Researcher: A tryptophan sits on one strand of our target, the major cold shock protein, near a patch of phenylalanines. The binder is an antibody Fv.

The target is MTNGTVKWFNAEKGFGFITQENGTDVFAHFSEIQSNGFKSLDEGQKVSFDLEQGQRGLQATNICKIA

The starting design is VH: QVQLVQSGAEVKKPGSSVKVSCKASGGIRGYTFTSWVRQAPGQGLEWMGWIFPAYGITNYAQKFQGRVIITADESSNTAYMELNSLKSEDTAVYYCAKPPPGVYTGGGYYTHDYVEIWGQGTMVTVSS VL: DIVLTQTPLSLPVSLGDQASISCRSSQSLLDSRGNTYLHWYLQKPGQSPKLLIYKFSNRASGVPDRFSGSGSGTDFTLKISRVEAEDLGVYFCSQARPGDTVTFGAGTKLELK

In silico complex, binder last:
């Protein structure tokens, strides 16, 4: 469980990046957003997530909006 | 010695296509974010597009949408830019560029908002 | 669609002069996280561009401290406190908001009088 802030997210394409507390960025796909409604994120949104190492690089999973 | 080495100069006829390669070496990974910028003789810099190859993501400047294809090949550590339907105004030096090498700390990457490492440039001349 | 306007387009100097180059953006380059996405490059004759300043005020590695960048959301300045021969060339400002398009200013040629 890691915290971060959304750096950018393109709602039409369904992806973006989250900046972690250590200043590095992690890929975020809309399918990992835990939401009952439309799966999107906004620049500056605080989130929690899990890190997964894929063959394509690190990505955020189980993304939850916080406060 | 981090470097980007581009393919050699090309002379093309109007209506043809060109594909410029950009091979990474010296500790920089070629299958990473790459931006393409061109410069017509005596002119300024013009952004063409970028790619995040591991994620399958491209973004092209509207001027080049429909004519430019940016790709990357992991096995050869090389990025490519293909420009189709060439016109005389496409005569330019074409550059590939990358952000500083990312530091993998187990926690993520730096997706830098600027480029630092540039290829040597590839002159493409389009003349009839 | 962000336009960057550089002034002057040509800046004649003597070695040892202070030089100042302006870049004005048609829109704010400050994001909601407090980052400002304005960068400066130098292109010497016959060479590829070289990064000087990133995020308006941060010097890239190996860039001498005679180079400084300053500014606010739309108005930016690159200063050279004492021009040396190796500083001659064309200076470009660039904006590159993350995940978005990239634009460049038209360039400022720093040249000897």
């Amino acid at each position: 469980m890691t915290n971060g802030t959304v750096k950018w997210f393109n709602a039409e394409k369904g992806f973006g990046f989250i900046t972690q507390e250590n200043g590095t960025d992690v890929f975020a796909h809309f399918s990992e957003i835990q939401s009952n409604g439309f799966k999107s994120l906004d620049e500056g949104q605080k989130v929690s997530f899990d890190l997964e190492q894929g063959q394509r690089g690190l990505q955020a999973t189980n993304i939850c909006k916080i406060a | 010695q981090v470097q980007l080495v581009q393919s050699g100069a090309e002379v093309k006829k109007p209506g043809s296509s060109v594909k410029v390669s950009c091979k990474a070496s010296g500790g920089i990974r070629g299958y990473t974010f790459t931006s393409w910028v061109r410069q017509a003789p005596g002119q300024g810099l013009e952004w063409m597009g970028w790619i995040f190859p591991a994620y399958g993501i491209t973004n092209y400047a509207q001027k080049f949408q429909g004519r430019v294809i940016i790709t990357a090949d992991e096995s050869s550590n090389t990025a490519y830019m293909e420009l189709n339907s060439l016109k005389s105004e496409d005569t330019a030096v074409y550059y590939c560029a990358k952000p500083p090498p990312g530091v993998y700390t187990g926690g993520g990457y730096y997706t830098h908002d600027y480029v630092e490492i540039w290829g040597q440039g590839t002159m493409v001349t389009v003349s009839s | 669609d962000i336009v960057l306007t550089q002034t002057p387009l040509s800046l004649p100097v003597s070695l040892g002069d202070q030089a100042s180059i302006s870049c004005r953006s048609s829109q704010s380059l400050l994001d909601s996280r407090g980052n400002t996405y304005l960068h400066w490059y130098l292109q010497k004759p016959g060479q590829s561009p070289k990064l000087l300043i990133y995020k308006f005020s941060n010097r890239a590695s190996g860039v001498p401290d005679r180079f400084s960048g300053s500014g606010s959301g739309t108005d930016f300045t690159l200063k050279i406190s004492r021009v040396e021969a190796e500083d001659l060339g064309v200076y470009f400002c660039s904006q590159a908001r993350p995940g978005d398009t990239v634009t460049f200013g038209a360039g400022t040629k720093l040249e000897l009088k």

Modeller: Every structure and binding effect here is a computer prediction, not a measurement. That tryptophan is W8, and the phenylalanines are F15, F17 and F27. Target residues have no prefix, while H: and L: mark the antibody's heavy and light chains, each numbered sequentially.

Researcher: H:Y110, in CDR-H3, rests against G23 and T24. Does H:Y110→T enhance affinity over the start?

Modeller: Yes, predicted affinity is enhanced, making this the current lead. Threonine only grazes G23, T24 and D25, but the pose shifts. H:Y55 gives up F17 and its bonds to R56 and L58, while H:Y31 settles onto F17, F27 and G57. Removing the ring may allow this better seating.

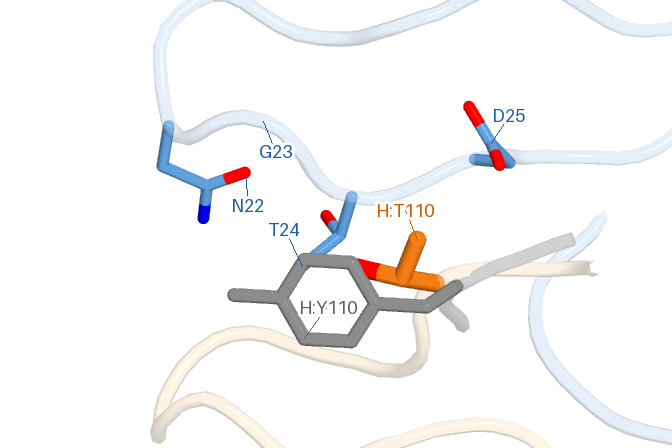
H:Y110→T beside G23, T24 and D25, with the old side chain gray, the new one orange and target residues blue. Dashes in these pictures mark polar contacts in a single prediction; the text follows the consensus of the predictions, so the two can differ.

Researcher: The backbones of H:T58 and L:G99 hydrogen-bond to K13 and N10, respectively. Tell me whether H:T58→Y with L:G99→Y affects binding.

Modeller: It seems to: predicted binding weakens sharply, and no reliable pose emerges. Either ring might crowd a close backbone approach.

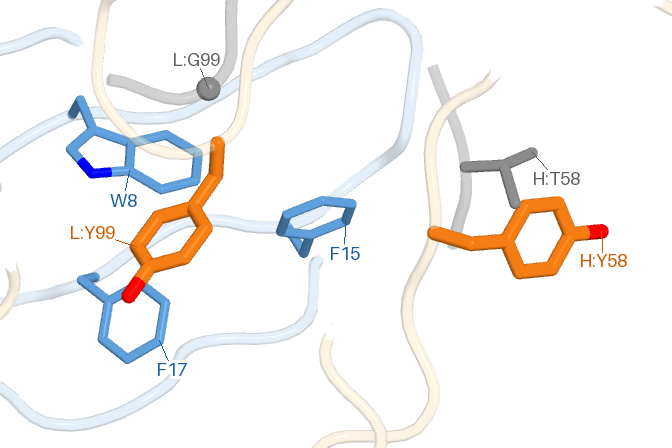
L:G99→Y and H:T58→Y near W8, F15 and F17.

Researcher: In CDR-H2, H:Y55 lies against F27 and H29 and hydrogen-bonds to Q59, while H:I57 touches K13 and F15. What is the net effect of H:Y55→E with H:I57→F?

Modeller: A net loss in predicted binding. Phenylalanine keeps isoleucine's partners, but glutamate retains only F27. A carboxylate probably covers this aromatic surface poorly, though either replacement could contribute.

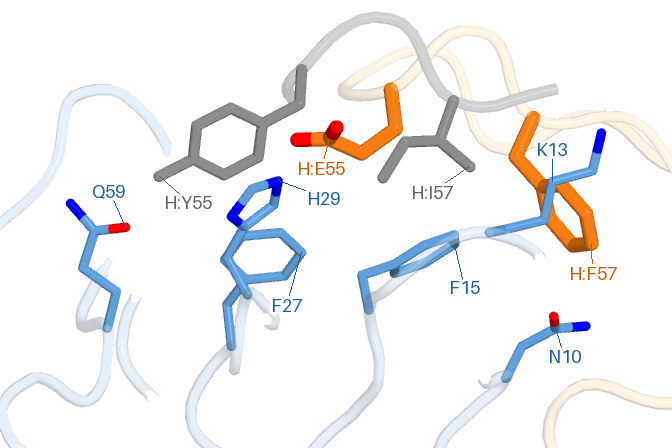
H:Y55→E and H:I57→F among K13, F15, F27, H29 and Q59.

Researcher: H:G108 skims T24 and L58, and L:G99 has its bond to N10. With H:G108→W and L:G99→K, does the variant hold on as well?

Modeller: No, it is predicted to hold less well. Both new side chains merely brush the target, the N10 bond goes, and a shifted pose takes H:Y31 off F17, F27 and G57. These loops may need glycine's compactness.

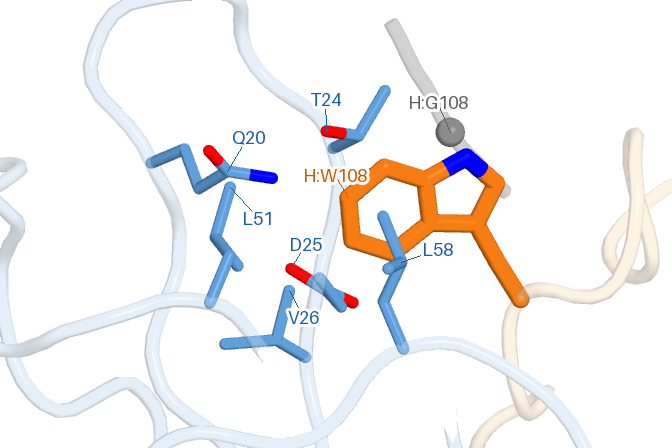
H:G108→W near D25, V26 and L58, with the old binder laid onto the new pose.

Researcher: H:F52 contacts F15, F17 and F27, and L:P98 sits against W8. Does H:F52→L with L:P98→A enhance affinity?

Modeller: No, computed affinity is diminished. Leucine reaches only F17, alanine hardly meets W8, and H:Y31 loses its seat as the pose moves. Both smaller side chains probably leave aromatic surface uncovered.

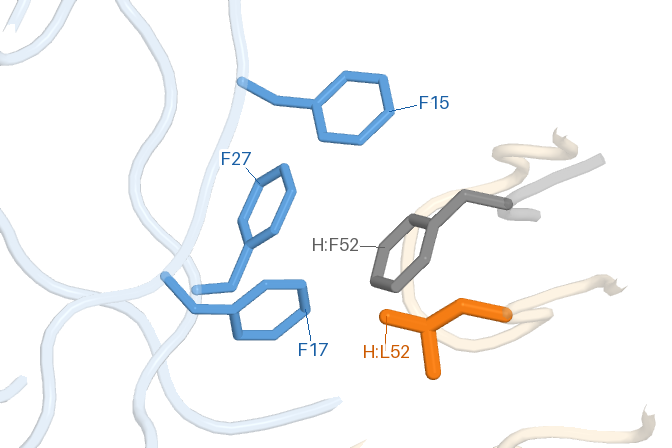
H:F52→L facing F15, F17 and F27.

Researcher: L:S32 hydrogen-bonds to E43, and L:G99 to N10. Tell me whether L:S32→D with L:G99→W changes binding.

Modeller: It seems to: modelled binding weakens greatly, with no dependable pose. Aspartate could repel E43, and tryptophan could crowd the approach to N10.

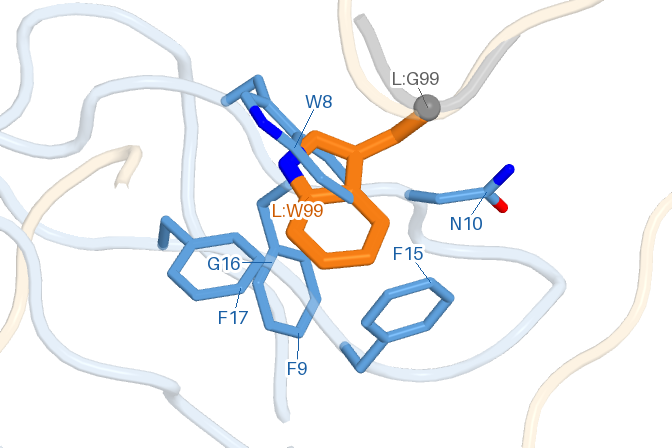
L:G99→W near W8, F9 and N10, with the variant laid onto the earlier pose.

Researcher: H:Y109 pairs backbone to backbone with D25. What is the net effect of H:Y109→N?

Modeller: A predicted net loss. Asparagine makes no lasting contact, and H:Y31 leaves the phenylalanines as the pose shifts. Although the lost bond belongs to the backbone, the tyrosine ring may hold the loop in shape to form it.

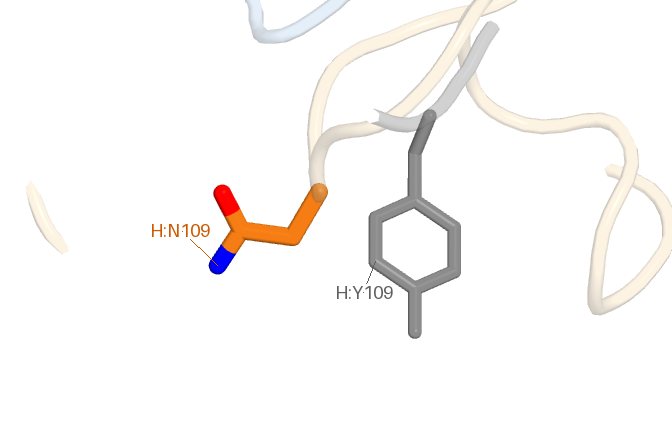
H:Y109→N, with the old binder laid onto the new pose and no target residue close enough to draw.

Researcher: H:G108 lightly touches T24 and L58. Does H:G108→K alone hold on as well?

Modeller: No, its predicted hold is far weaker, and no convincing pose forms. With a single replacement, the cost belongs to this position. The loop probably needs glycine's small size or backbone freedom.

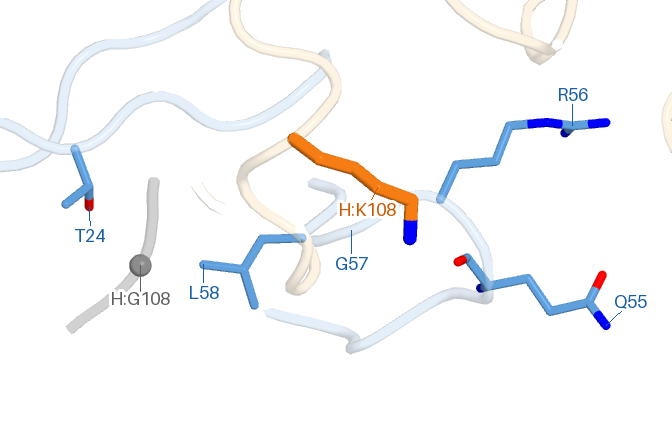
H:G108→K near T24, R56 and L58, with the variant laid onto the earlier pose.

Researcher: Now pair H:G108→K, beside T24 and L58, with L:S32→N, where serine bonds to E43. Is affinity enhanced over the current lead?

Modeller: No, predicted affinity is greatly diminished, again without a trustworthy pose. The lysine does that by itself, so we learn little about the asparagine.

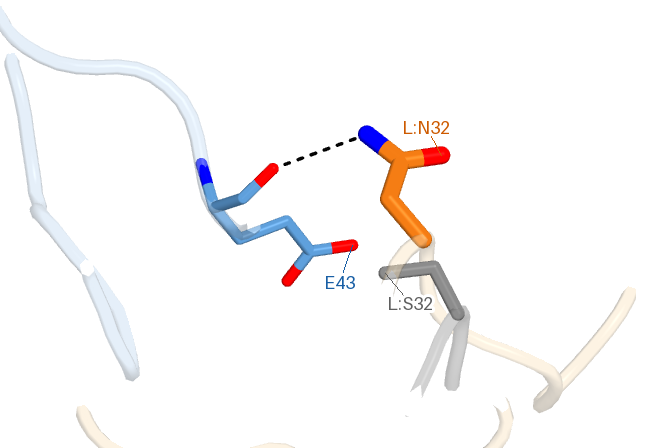
L:S32→N beside E43.

Researcher: H:G107 grazes Q20, T24 and L58, while L:D31 presses against E43, acid against acid. Tell me whether H:G107→Y with L:D31→S affects binding.

Modeller: It seems to: predicted binding improves, and this becomes the current lead. Tyrosine makes only light contacts, now including N22. L:S31 takes over from L:S32 in bonding to E43, and H:Y31 gains bonds to the backbones of Q55 and R56. Trading repulsion for a hydrogen bond is a plausible reason, though neither replacement is tested alone.

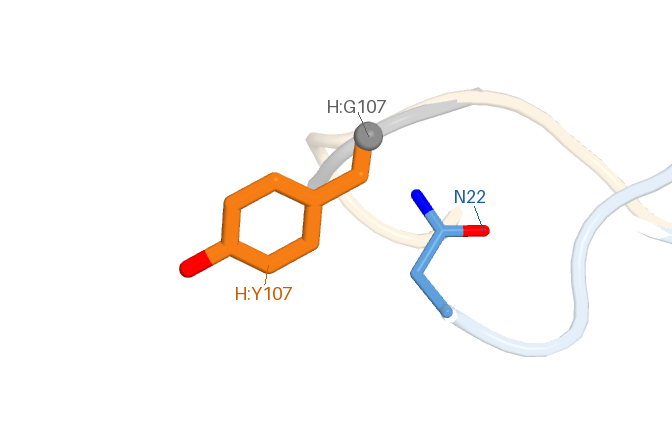
H:G107→Y beside N22.

Researcher: H:P53 leans on R56, and H:G108 just reaches T24. What is the net effect of H:P53→I with H:G108→P?

Modeller: A net loss in computed binding. Neither new residue keeps steady contact, and H:Y31 swaps its Q55 and R56 bonds for one to L58. Removing one proline and adding another may reshape both loops.

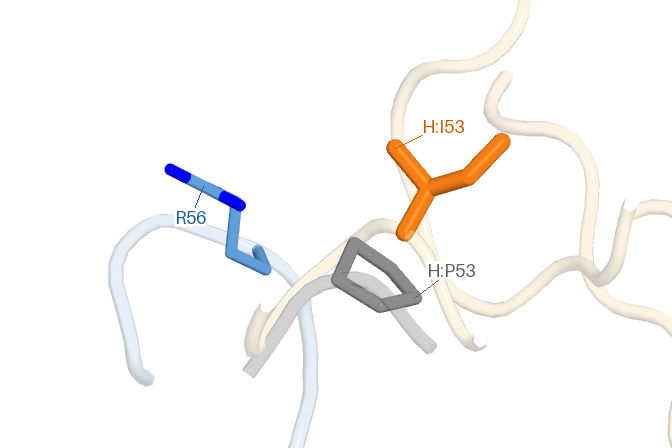
H:P53→I beside R56.

Researcher: H:F33, in CDR-H1, contacts W8 and F15, and H:P53 meets R56. Does H:F33→M with H:P53→T hold on as well?

Modeller: No, it is expected to hold much less well. Both positions lose touch with the target, and H:Y31 loses F27 and its Q55 and R56 bonds. Flexible methionine may be a poor substitute for a flat ring between two aromatics, and the missing proline could add to the cost.

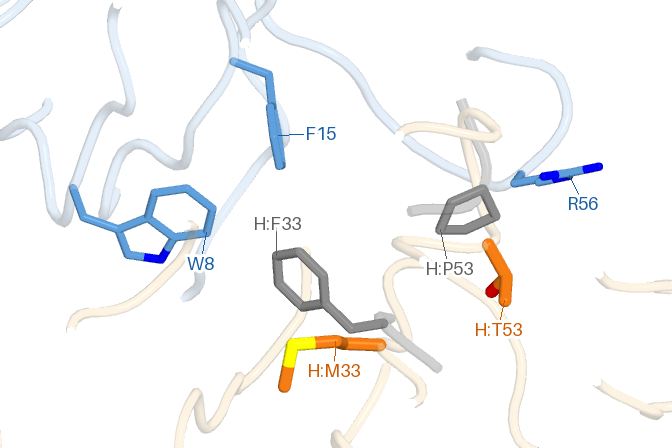
H:F33→M and H:P53→T with W8, F15 and R56.

Researcher: H:I28 brushes R56. H:Y31 covers F17, F27, R56 and G57 and bonds to the backbones of Q55 and R56. Does H:I28→T with H:Y31→D enhance affinity?

Modeller: No, modelled affinity is diminished. Neither new residue stays in contact. Losing the tyrosine probably matters more, since short, charged aspartate cannot span the phenylalanines and the R56 loop.

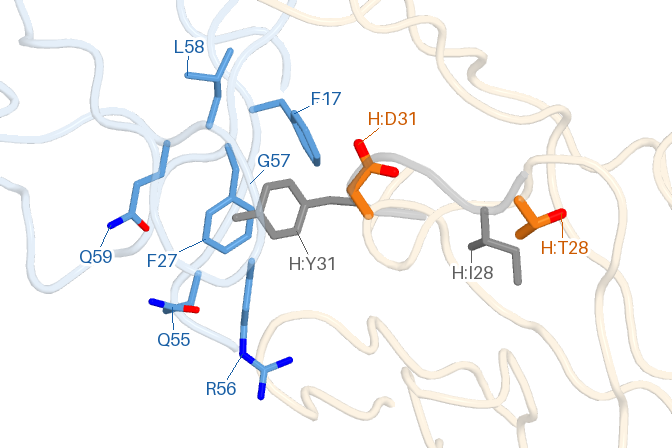
H:Y31→D and H:I28→T near F17, F27, Q55, R56 and G57.

Researcher: H:T111 touches F17 and D25, and bonds to K7 and D25 through both backbone and side chain. H:E116 has no stable target contact. Tell me whether H:T111→Y with H:E116→A affects binding.

Modeller: It seems to: predicted binding improves, so both enter the current lead. Tyrosine drops the side-chain bonds but keeps the backbone bonds and the packing, while H:E74 and H:N77 gain bonds to R56. A ring may suit F17 better, although the alanine, still out of contact, could act indirectly.

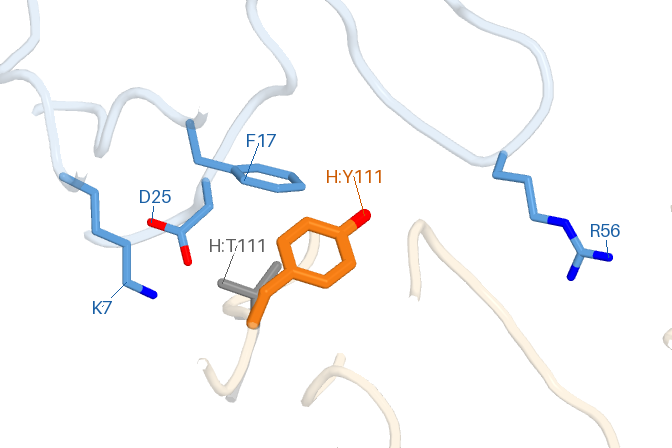
H:T111→Y among K7, F17, D25 and R56.

Researcher: L:P98, in CDR-L3, rests on W8. What is the net effect of L:P98→Q?

Modeller: A large predicted loss. Glutamine still meets W8, but H:Y31 loses F17 and a bond to G57. Those contacts hardly explain so large a drop. Proline's rigid ring may both fit the tryptophan and brace the loop.

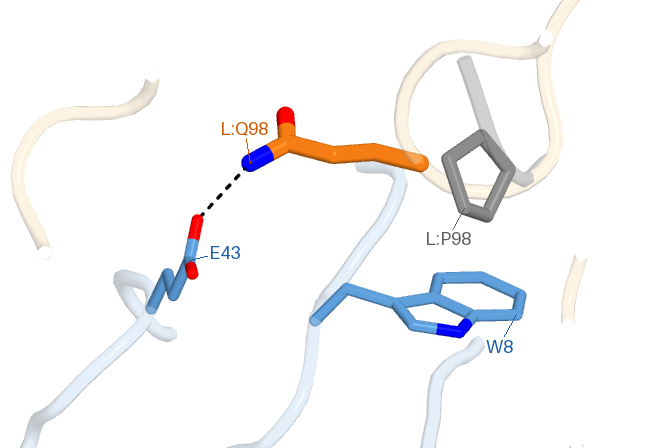
L:P98→Q near W8 and E43.

Researcher: Take H:I28→E, where isoleucine skims R56, with L:P98→Y, where proline meets W8. Does that variant hold on as well?

Modeller: No, its computed hold is far poorer, with no credible pose. That fits a need for proline at L:98, though the glutamate may share responsibility.

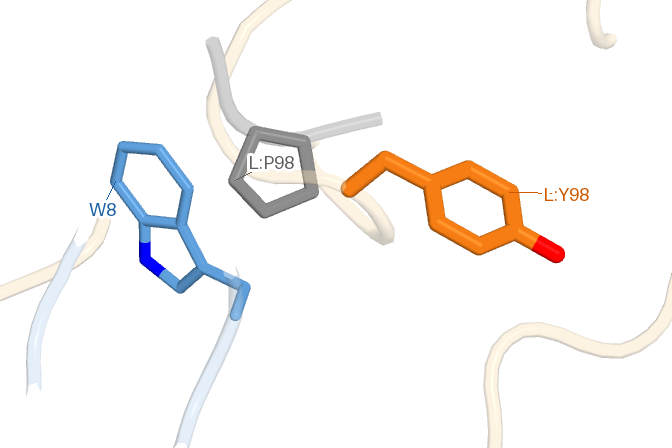
L:P98→Y beside W8.

Researcher: H:Y114 has no persistent target contact, and L:R33 lies against E43 and G44. Does H:Y114→E with L:R33→L enhance affinity?

Modeller: Yes, predicted affinity is enhanced, and this becomes the current lead. Leucine keeps both neighbours, adds K7, and bonds to E43 through its backbone, although the H:E74 and H:N77 hydrogen bonds to R56 go. A neutral side chain may sit more easily beside positive K7. H:E114 stays out of contact, so its share is unclear.

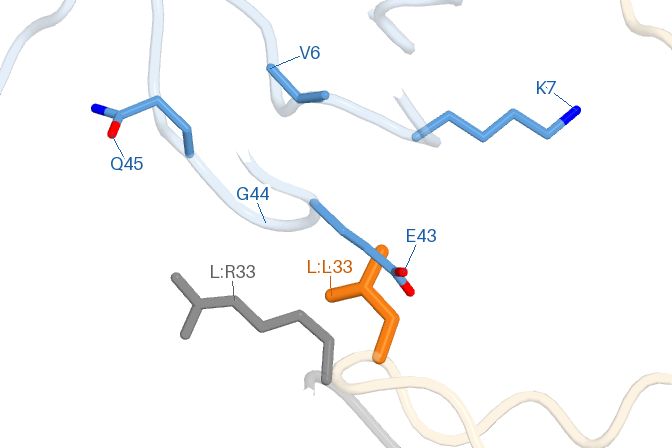
L:R33→L among K7, E43 and G44.

Researcher: Which design is best overall?

Modeller: That last variant, predicted to bind far better than the start, with a confidently modelled interface. It carries H:G107→Y, H:Y110→T, H:T111→Y, H:Y114→E, H:E116→A, L:D31→S and L:R33→L.

Its sequence is VH: QVQLVQSGAEVKKPGSSVKVSCKASGGIRGYTFTSWVRQAPGQGLEWMGWIFPAYGITNYAQKFQGRVIITADESSNTAYMELNSLKSEDTAVYYCAKPPPGVYTGYGYTYHDEVAIWGQGTMVTVSS VL: DIVLTQTPLSLPVSLGDQASISCRSSQSLLSSLGNTYLHWYLQKPGQSPKLLIYKFSNRASGVPDRFSGSGSGTDFTLKISRVEAEDLGVYFCSQARPGDTVTFGAGTKLELK

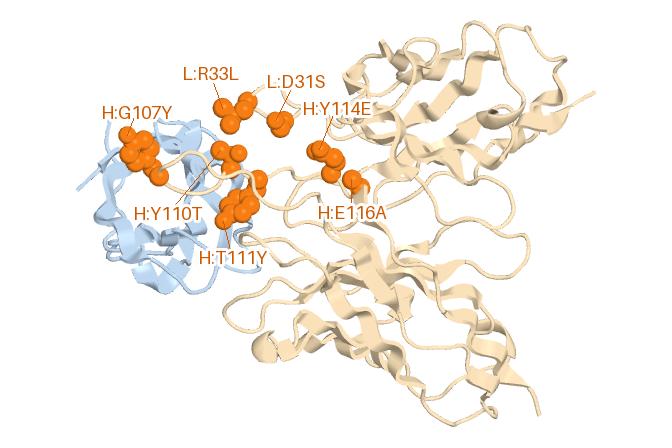
The whole final complex, with the target pale blue, the binder pale orange and side chains that differ from the start as orange spheres.

Researcher: So what does this target want from a binder?

Modeller: The predictions favor rings over its aromatic face: H:Y31, H:F33, H:F52, H:Y55 and H:Y111 across W8, F15, F17 and F27, with proline at L:98 against W8. Around that face, they favor backbone bonds from H:Y109 and H:Y111 to D25, H:T58 to K13 and L:G99 to N10. Near E43 and K7, they favor neutral residues, serine at L:31 and leucine at L:33. Threonine does better than tyrosine at H:110.

They disfavor replacing the glycines at H:108 and L:99 or the prolines at H:53 and L:98, putting acids beside E43, and trading the central aromatics for smaller or charged side chains. Much of this rests on paired replacements. The clearest single-position evidence is at H:108, H:109, H:110 and L:98.